An arginine on a helix of the exodeoxyribonuclease 7 small subunit from Actinomycetes offered an antibody two things at once: a charged tip for hydrogen bonds and a long stem to lean against. Around it lay leucines, valines and a scattering of polar side chains.

The target sequence was: MTATNDTGGSTPAEPELGYEEAREQLNAVVRQLESGGLTLKDSLALWERGERLARVCEEWLEGARAKLAVALAEKEPEGSGTADTEAPF

The starting antibody Fv was: VH: QVQLQQSGPRLVRPSQTLSLTCAISGDSVSNTFFAWSWIRQSPSRGLEWLGRTYYDSRWNNEYAVSVKSRITVNPDTSRNQFTLQLNSVTPEDTALYYCARGINLPPDDIIKYWGQGTLVTVSS VL: QSALTQPASVSGSPGQSITISCTGTSSDIGYGNRVTWYQQHPDKAPKVLLYYVNDRASGVSSRFSGSKSGNTASLTISGLQAEDQADYHCSSLTDDYLMVFGGGTKLTVL

Folding the sequences together gives this model.
């Protein structure tokens, strides 16, 4: 995460937002952008915020996927050449 | 879980400076997703937003027009807190003072978390 | 002299719907959809009900809904219940990005 090293100092306690709140705020950002009527400045600021919220959501989902992958690996029998065809759906 | 703990005097004399502190646990005062506000409430005036501080590329402050000549809100990253200073107080500044964390979007104070409140009386 | 005008009080009977208005100038409330509604029970801090006009905060009943037309926002509470008896405050972000509140509305459930 090299970008955090170059932001003009330590990233103070990383912004933490729970998945549900991040998703709710992201949905609200999208609705505001779709409704129109904002200045260009406000629209760009809102879009940038939405992008940051989307990354928070992605980090939560990636963490959940990683936990699931570990759990499935502990259950998968070794020696199956087609184990991946039973991917975790 | 964010928690906001207020401290400061409950009695202030007219013409003096009211100073309050809000200590933050469970989050950082520099968290770019949030803004840190002071809000007061009195029976005669209802809720009044006084001002906020937040970090977005740099520290930013906005103050209500009614108090902007007398108010300062300062972040303190080393202690993870933020303060209110309100100069030249009068009895009309008697109120229940809250610190609060609002959602900074763009920039907006949707205030979900409030401190416990400090009733400040301004009288001689 | 709140920037936003709300009725001082509203009353209704259990099961009814009531509406609380919030009106300001174009510069105070007219831009965008940045209206928030708070509920406040006695001796407690305000609690967010709705933001962005009609987005419900987590855990808020669908009986609460909002709307905005021009410079007037409205909070509607359907299926009124005794627990809804409280003070209700609107807020908006002005054109200068300052937060302003309405004067508050005391809802009495009869």
């Amino acid at each position: 995460m090299t970008a955090t090293n170059d932001t003009g100092g330590s990233t103070p306690a990383e912004p933490e937002l729970g998945y549900e709140e991040a998703r709710e705020q992201l949905n609200a950002v999208v609705r505001q952008l779709e409704s129109g009527g904002l200045t260009l400045k406000d629209s760009l600021a809102l879009w940038e915020r939405g992008e940051r919220l989307a990354r928070v959501c992605e980090e939560w989902l990636e963490g959940a996927r990683a936990k699931l992958a570990v759990a499935l690996a502990e259950k998968e029998p070794e020696g199956s050449g087609t184990a991946d065809t039973e991917a975790p759906f | 879980q964010v928690q906001l703990q207020q401290s400061g005097p409950r009695l202030v004399r007219p013409s003096q400076t009211l100073s309050l502190t809000c200590a933050i646990s469970g989050d950082s005062v520099s968290n770019t997703f949030f803004a840190w506000s002071w809000i007061r409430q009195s029976p005669s005036r209802g809720l009044e937003w006084l001002g906020r501080t937040y970090y977005d590329s740099r520290w930013n402050n906005e103050y209500a027009v009614s108090v902007k000549s007398r108010i300062t809100v300062n972040p303190d990253t080393s202690r993870n807190q933020f303060t209110l200073q309100l100069n030249s107080v009068t009895p009309e500044d008697t109120a229940l003072y809250y610190c609060a964390r609002g959602i900074n979007l763009p920039p907006d104070d949707i205030i979900k978390y409030w401190g416990q409140g400090t009733l400040v009386t301004v009288s001689s | 002299q709140s920037a936003l005008t709300q009725p001082a009080s509203v009353s209704g009977s259990p099961g009814q719907s009531i509406t609380i208005s919030c009106t300001g100038t174009s510069s105070d409330i007219g831009y965008g959809n940045r209206v928030t509604w708070y509920q406040q029970h006695p001796d407690k801090a305000p609690k967010v009900l709705l933001y962005y006009v009609n987005d419900r905060a987590s855990g808020v009943s669908s009986r609460f809904s909002g709307s905005k037309s021009g410079n007037t926002a409205s909070l509607t509470i359907s299926g009124l219940q005794a627990e809804d008896q409280a003070d209700y405050h609107c807020s908006s972000l002005t054109d200068d990005y300052l937060m302003v509140f309405g004067g508050g509305t005391k809802l009495t459930v009869l």

Numbering runs sequentially along each chain. Antibody residues are marked heavy or light, and all others belong to the target. Every structure here was predicted, and every verdict on binding was inferred from those predictions, never measured.

At the start, that arginine, R49, met both CDR-H1 and CDR-H3, while the light chain reached residues from A28 to D42. A script chose the mutations, applying each set to the best design so far.

## Design 1: CDR-H3 and CDR-L1

Heavy I103L, heavy N104S and light Y31G were together predicted to boost binding, and were carried forward. Heavy L103 added contact with R49, heavy S104 lost a backbone hydrogen bond to it, and light G31 gave up the tyrosine's bonds to T39 and D42. The antibody shifted, bringing heavy T32 against E16 and pairing heavy R101 with E21. The new placement may have outweighed the losses, though no single mutation could be credited.

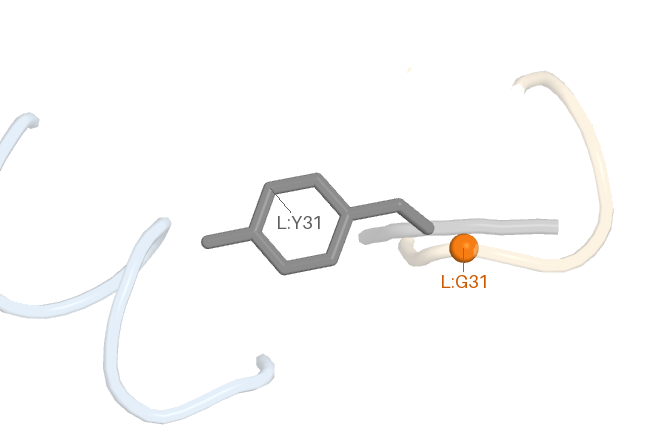
Light Y31G, with the old binder laid onto the new pose, shows the old side chain in gray and the new in orange, with no target residue (blue in other close-ups) near enough to draw. Here and below, any dashes link polar atoms that lie close in one sampled model; the description keeps to bonds found in a majority of the models.

## Design 2: Heavy 30, 31 and 105

The combination of heavy S30Y, heavy N31K and heavy L105Y was predicted to diminish binding. Heavy Y30 reached P15, and heavy Y105 traded contact with R52 for a backbone hydrogen bond to R49. However, heavy K31 and heavy T32 no longer hydrogen-bonded to E16, which may have loosened the hold on that target loop.

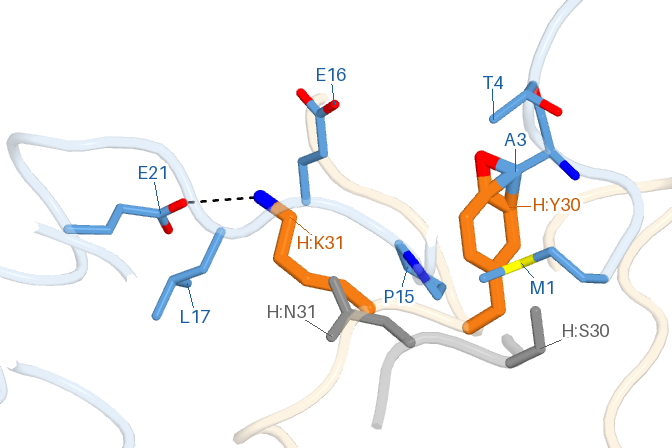
Heavy N31K and heavy S30Y are shown with target residues including P15, E16 and L17.

## Design 3: CDR-H1 and CDR-L1

Heavy T32A, heavy F33V and light N33F were predicted to be very harmful. The original residues had engaged E16, the patch around L53, and Q32, respectively. No reliable pose emerged for the mutant, so its contacts could not explain the result.

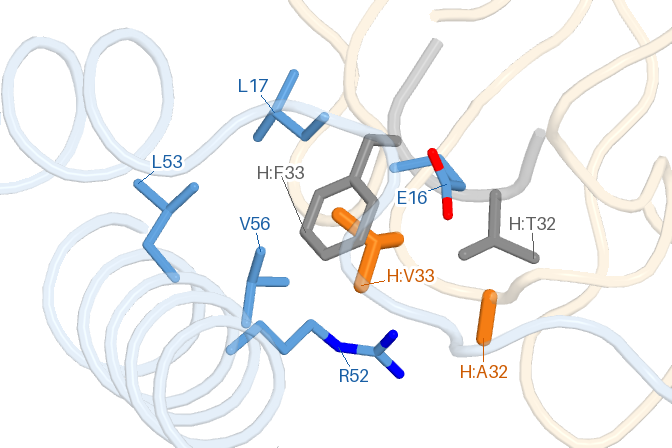
Heavy F33V and heavy T32A appear with target E16, L17, R52, L53 and V56.

## Design 4: Light 55

Light D55E, in CDR-L2, was predicted to be harmful. The salt bridge with R31 survived, but light Y51 lost its hydrogen bond to R31 and heavy L103 left Q25. The longer acid may have disturbed the surrounding fit.

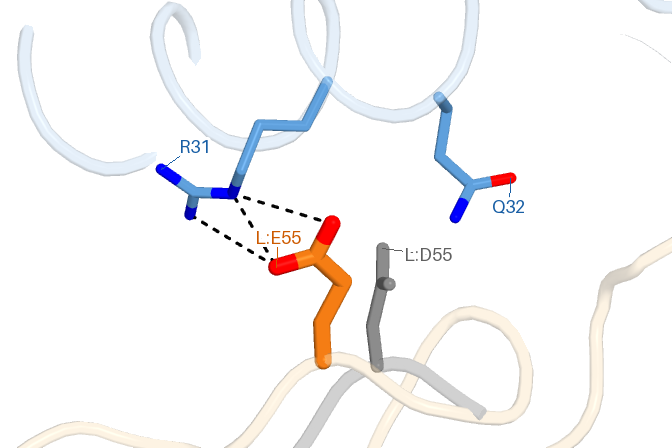
Light D55E is shown beside target R31 and Q32.

## Design 5: Heavy 34

Heavy F34Y, in CDR-H1, was predicted to be helpful and joined the best design so far. The ring stayed against L17, while the added hydroxyl allowed hydrogen bonds to E21 and Q25. These apparently outweighed losing the light D55 salt bridge and the contact between heavy L103 and Q25.

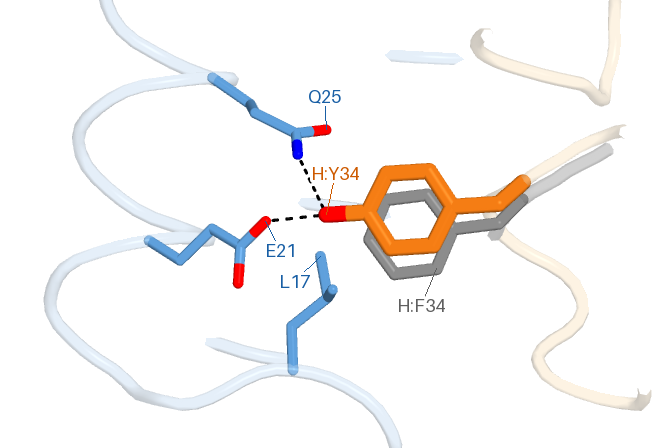
Heavy F34Y is shown with target L17, E21 and Q25.

## Design 6: Heavy 31

With heavy N31Y, predicted binding diminished sharply. The asparagine had hydrogen-bonded to the backbone of E16, whereas the tyrosine merely rested against that residue. Heavy T32 and heavy F33 lost their own packing there, suggesting that the ring crowded its neighbours.

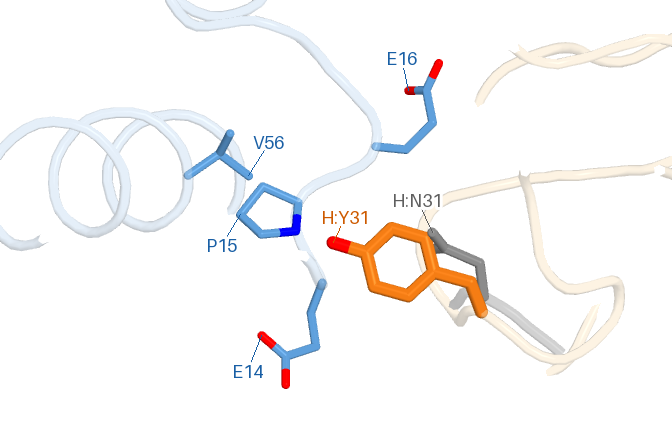
Heavy N31Y appears with target E14, P15, E16 and V56, with the old binder laid onto the new pose.

## Design 7: Heavy 31 and 33

Pairing heavy N31K with heavy F33Y was predicted to do considerable harm. The lysine kept the bond to the E16 backbone, but heavy Y33 lost E16 and L53, and heavy T32 let go of E16. Either mutation could have unsettled CDR-H1.

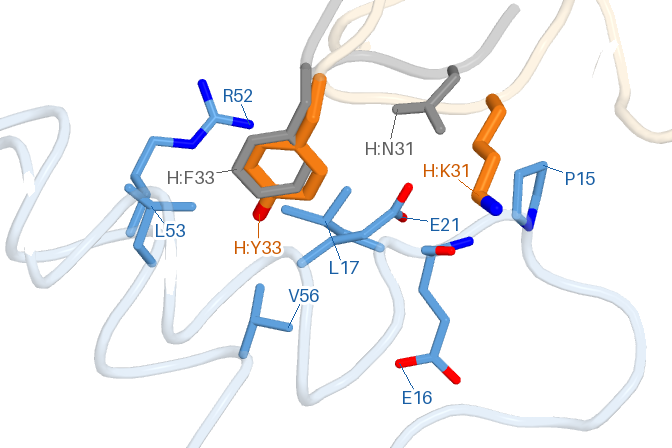
Heavy F33Y and heavy N31K are shown with target residues including E16, L17, R52 and L53.

## Design 8: Heavy 31 again

Heavy N31H was predicted to diminish binding greatly. Histidine preserved the bond to the E16 backbone and added packing, while heavy Y34 lost its bond to Q25. The contacts did not readily explain so large a drop, though asparagine's compact shape may have mattered.

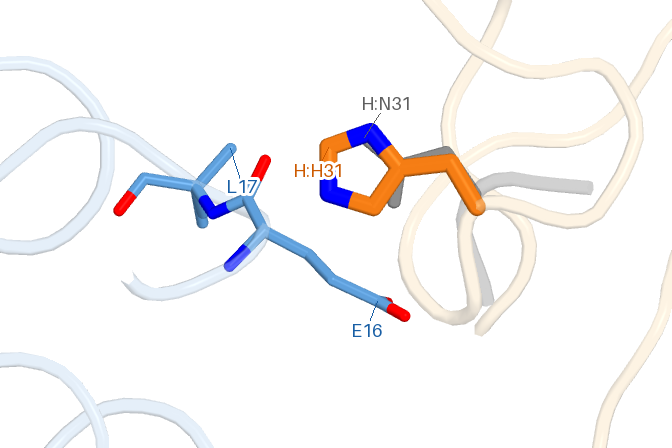
Heavy N31H sits beside target E16 and L17.

## Design 9: Heavy 32 and 105, light 34

Together, heavy T32S, heavy L105I and light R34P were predicted to be highly harmful. The pose moved, and both new heavy residues made backbone hydrogen bonds to R49. Heavy S32 lacked threonine's hold on E16, and the proline removed a salt bridge with D42, so both ends of the interface may have suffered.

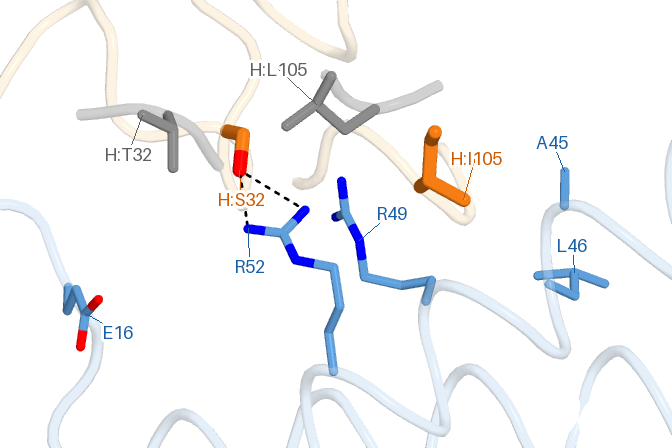
Heavy T32S and heavy L105I appear with target E16, A45, L46, R49 and R52.

## Design 10: CDR-H3 and CDR-L3

Heavy D108L and light L93Y were predicted to boost binding, and both were kept. The aspartate had only grazed R49, but the leucine settled against A28, V29 and L46, a nonpolar surface well suited to it. Heavy S104 gained a hydrogen bond to R49, while heavy Y34 lost its bonds to E21 and Q25. Light position 93 made no lasting target contact before or after, making the leucine the likelier cause, although it was never tested alone.

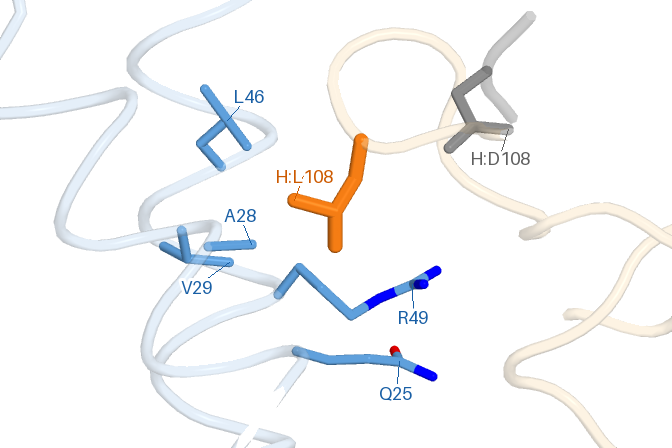
Heavy D108L is shown with target Q25, A28, V29, L46 and R49, with the old binder laid onto the new pose.

## Design 11: Heavy 33

For heavy F33L, the prediction was greatly diminished binding. Phenylalanine had spanned E16, L17, R49, R52, L53 and V56. Leucine made a backbone bond to R49 but packed against only R52 and L53. The pose shifted, and heavy N31 and heavy T32 lost their bonds to E16, suggesting that the ring had positioned the whole loop.

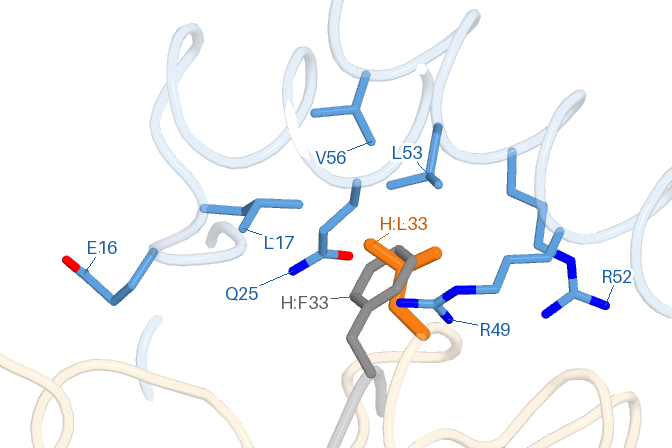
Heavy F33L appears among target residues including L17, R49, R52, L53 and V56.

## Design 12: Heavy 33, light 33 and 34

Heavy F33Y, light N33S and light R34F were predicted to be very harmful as a set. Heavy Y33 lost R52 and V56, light S33 dropped hydrogen bonds to Q32, S35 and G36, and light F34 exchanged the D42 salt bridge for contact with Q32. Any of these losses could have contributed.

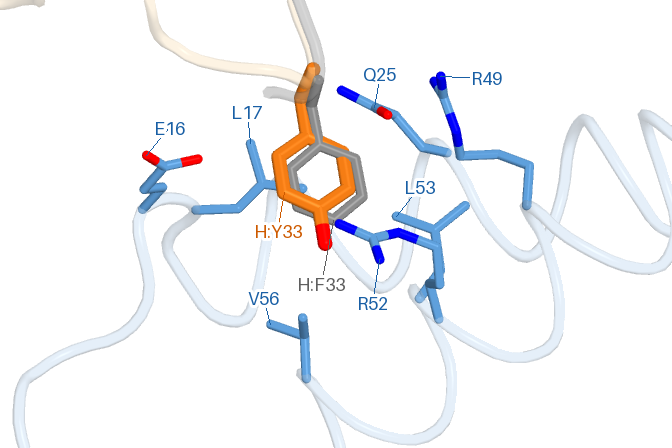
Heavy F33Y is shown with target residues including E16, R49, R52 and V56.

## Design 13: Light 32 and 34

Light G32N with light R34K was predicted to be harmless but no improvement, so the best design so far stood. Light position 32 stayed at the fringe of the interface, and the lysine only brushed Q32 instead of pairing with D42. That salt bridge therefore seemed dispensable here.

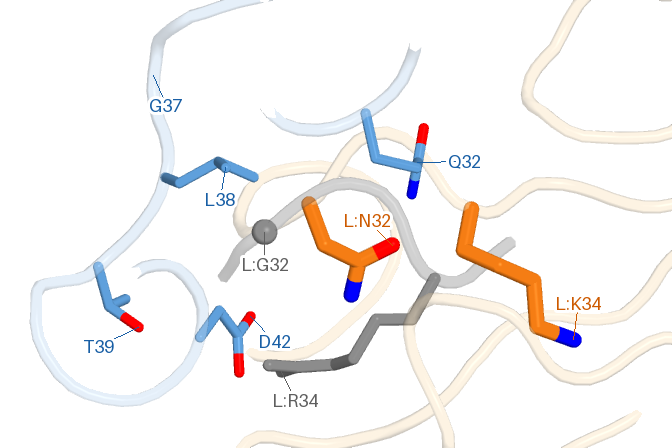
Light R34K and light G32N appear with target Q32, G37, L38, T39 and D42.

## Design 14: Heavy 34 and 108, light 55

Combining heavy Y34F, heavy L108P and light D55N diminished predicted binding. Heavy F34 still touched L17, but the proline abandoned A28, V29 and L46, and neutral light N55 could not form the R31 salt bridge. Uncovering the nonpolar patch was one plausible cause.

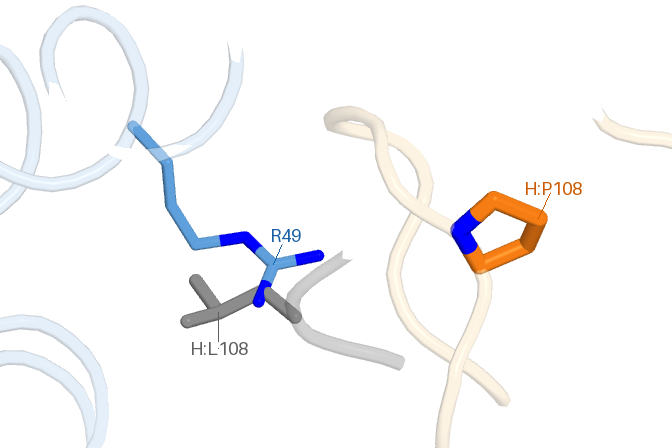
Heavy L108P is shown near target R49, with the old binder laid onto the new pose.

## Design 15: Heavy 32 and 104

Heavy T32H and heavy S104Q were predicted to be harmful together. Histidine held on to E16 but replaced threonine's hydrogen bond to R52 with packing. Glutamine kept the bond to R49 and added one through its backbone. With so little lost, the contacts gave no clear explanation.

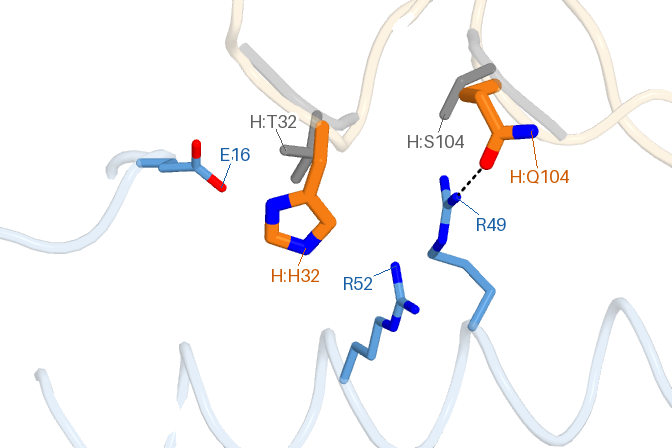
Heavy T32H and heavy S104Q appear with target E16, R49 and R52.

## Design 16: Heavy 33 and light 32

Heavy F33W plus light G32L was predicted to diminish binding. The leucine reached L38, and the tryptophan kept all of phenylalanine's partners except E16. Heavy T32 also came away from E16, perhaps because the different ring repositioned CDR-H1. New salt bridges from heavy D56 to R49 and R52 apparently did not compensate.

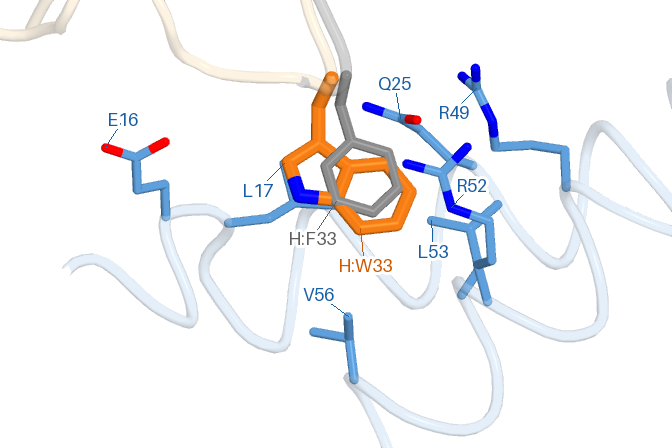
Heavy F33W is shown with target residues including E16, L17, R49, R52 and L53.

## What this target wants

Design 10 was the best overall, with a confidently modelled interface and far better predicted binding than the start. It carried heavy F34Y, heavy I103L, heavy N104S, heavy D108L, light Y31G and light L93Y.

Its sequence was: VH: QVQLQQSGPRLVRPSQTLSLTCAISGDSVSNTFYAWSWIRQSPSRGLEWLGRTYYDSRWNNEYAVSVKSRITVNPDTSRNQFTLQLNSVTPEDTALYYCARGLSLPPLDIIKYWGQGTLVTVSS VL: QSALTQPASVSGSPGQSITISCTGTSSDIGGGNRVTWYQQHPDKAPKVLLYYVNDRASGVSSRFSGSKSGNTASLTISGLQAEDQADYHCSSYTDDYLMVFGGGTKLTVL

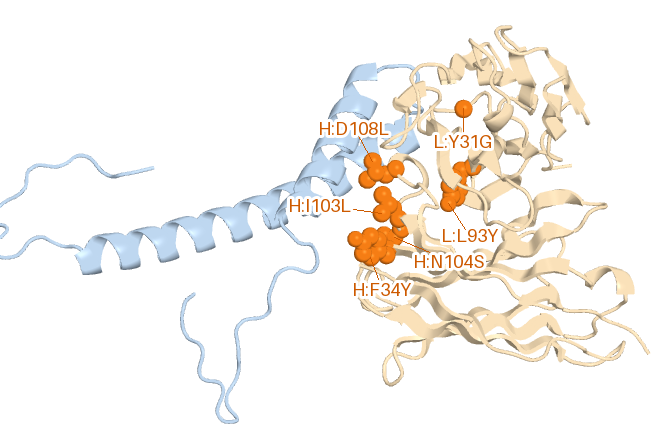
The final complex shows the target in pale blue and the binder in pale orange, with side chains changed from the start as orange spheres.

The predictions favored a closely fitted CDR-H1: compact, polar heavy N31 and heavy T32 bonding to E16, and phenylalanine at heavy 33 covering the patch around L17, R52 and L53. Tyrosine was preferred at heavy 34, although its hydrogen bonds did not persist.

In CDR-H3, the favored design placed leucine at heavy 108 against A28, V29 and L46, with leucines at heavy 103 and 105 flanking a serine bonded to R49. These choices were tested only in combinations. The light chain supplied polar contacts, including light N33 near Q32 and S35, and light D55 opposite R31, where aspartate fared better than glutamate.

The predictions argued against larger residues at heavy 31, the replacements tried at heavy 32 and 33, and changes that pulled CDR-H1 away from E16. Extra contacts elsewhere repeatedly failed to make up for disturbing that loop.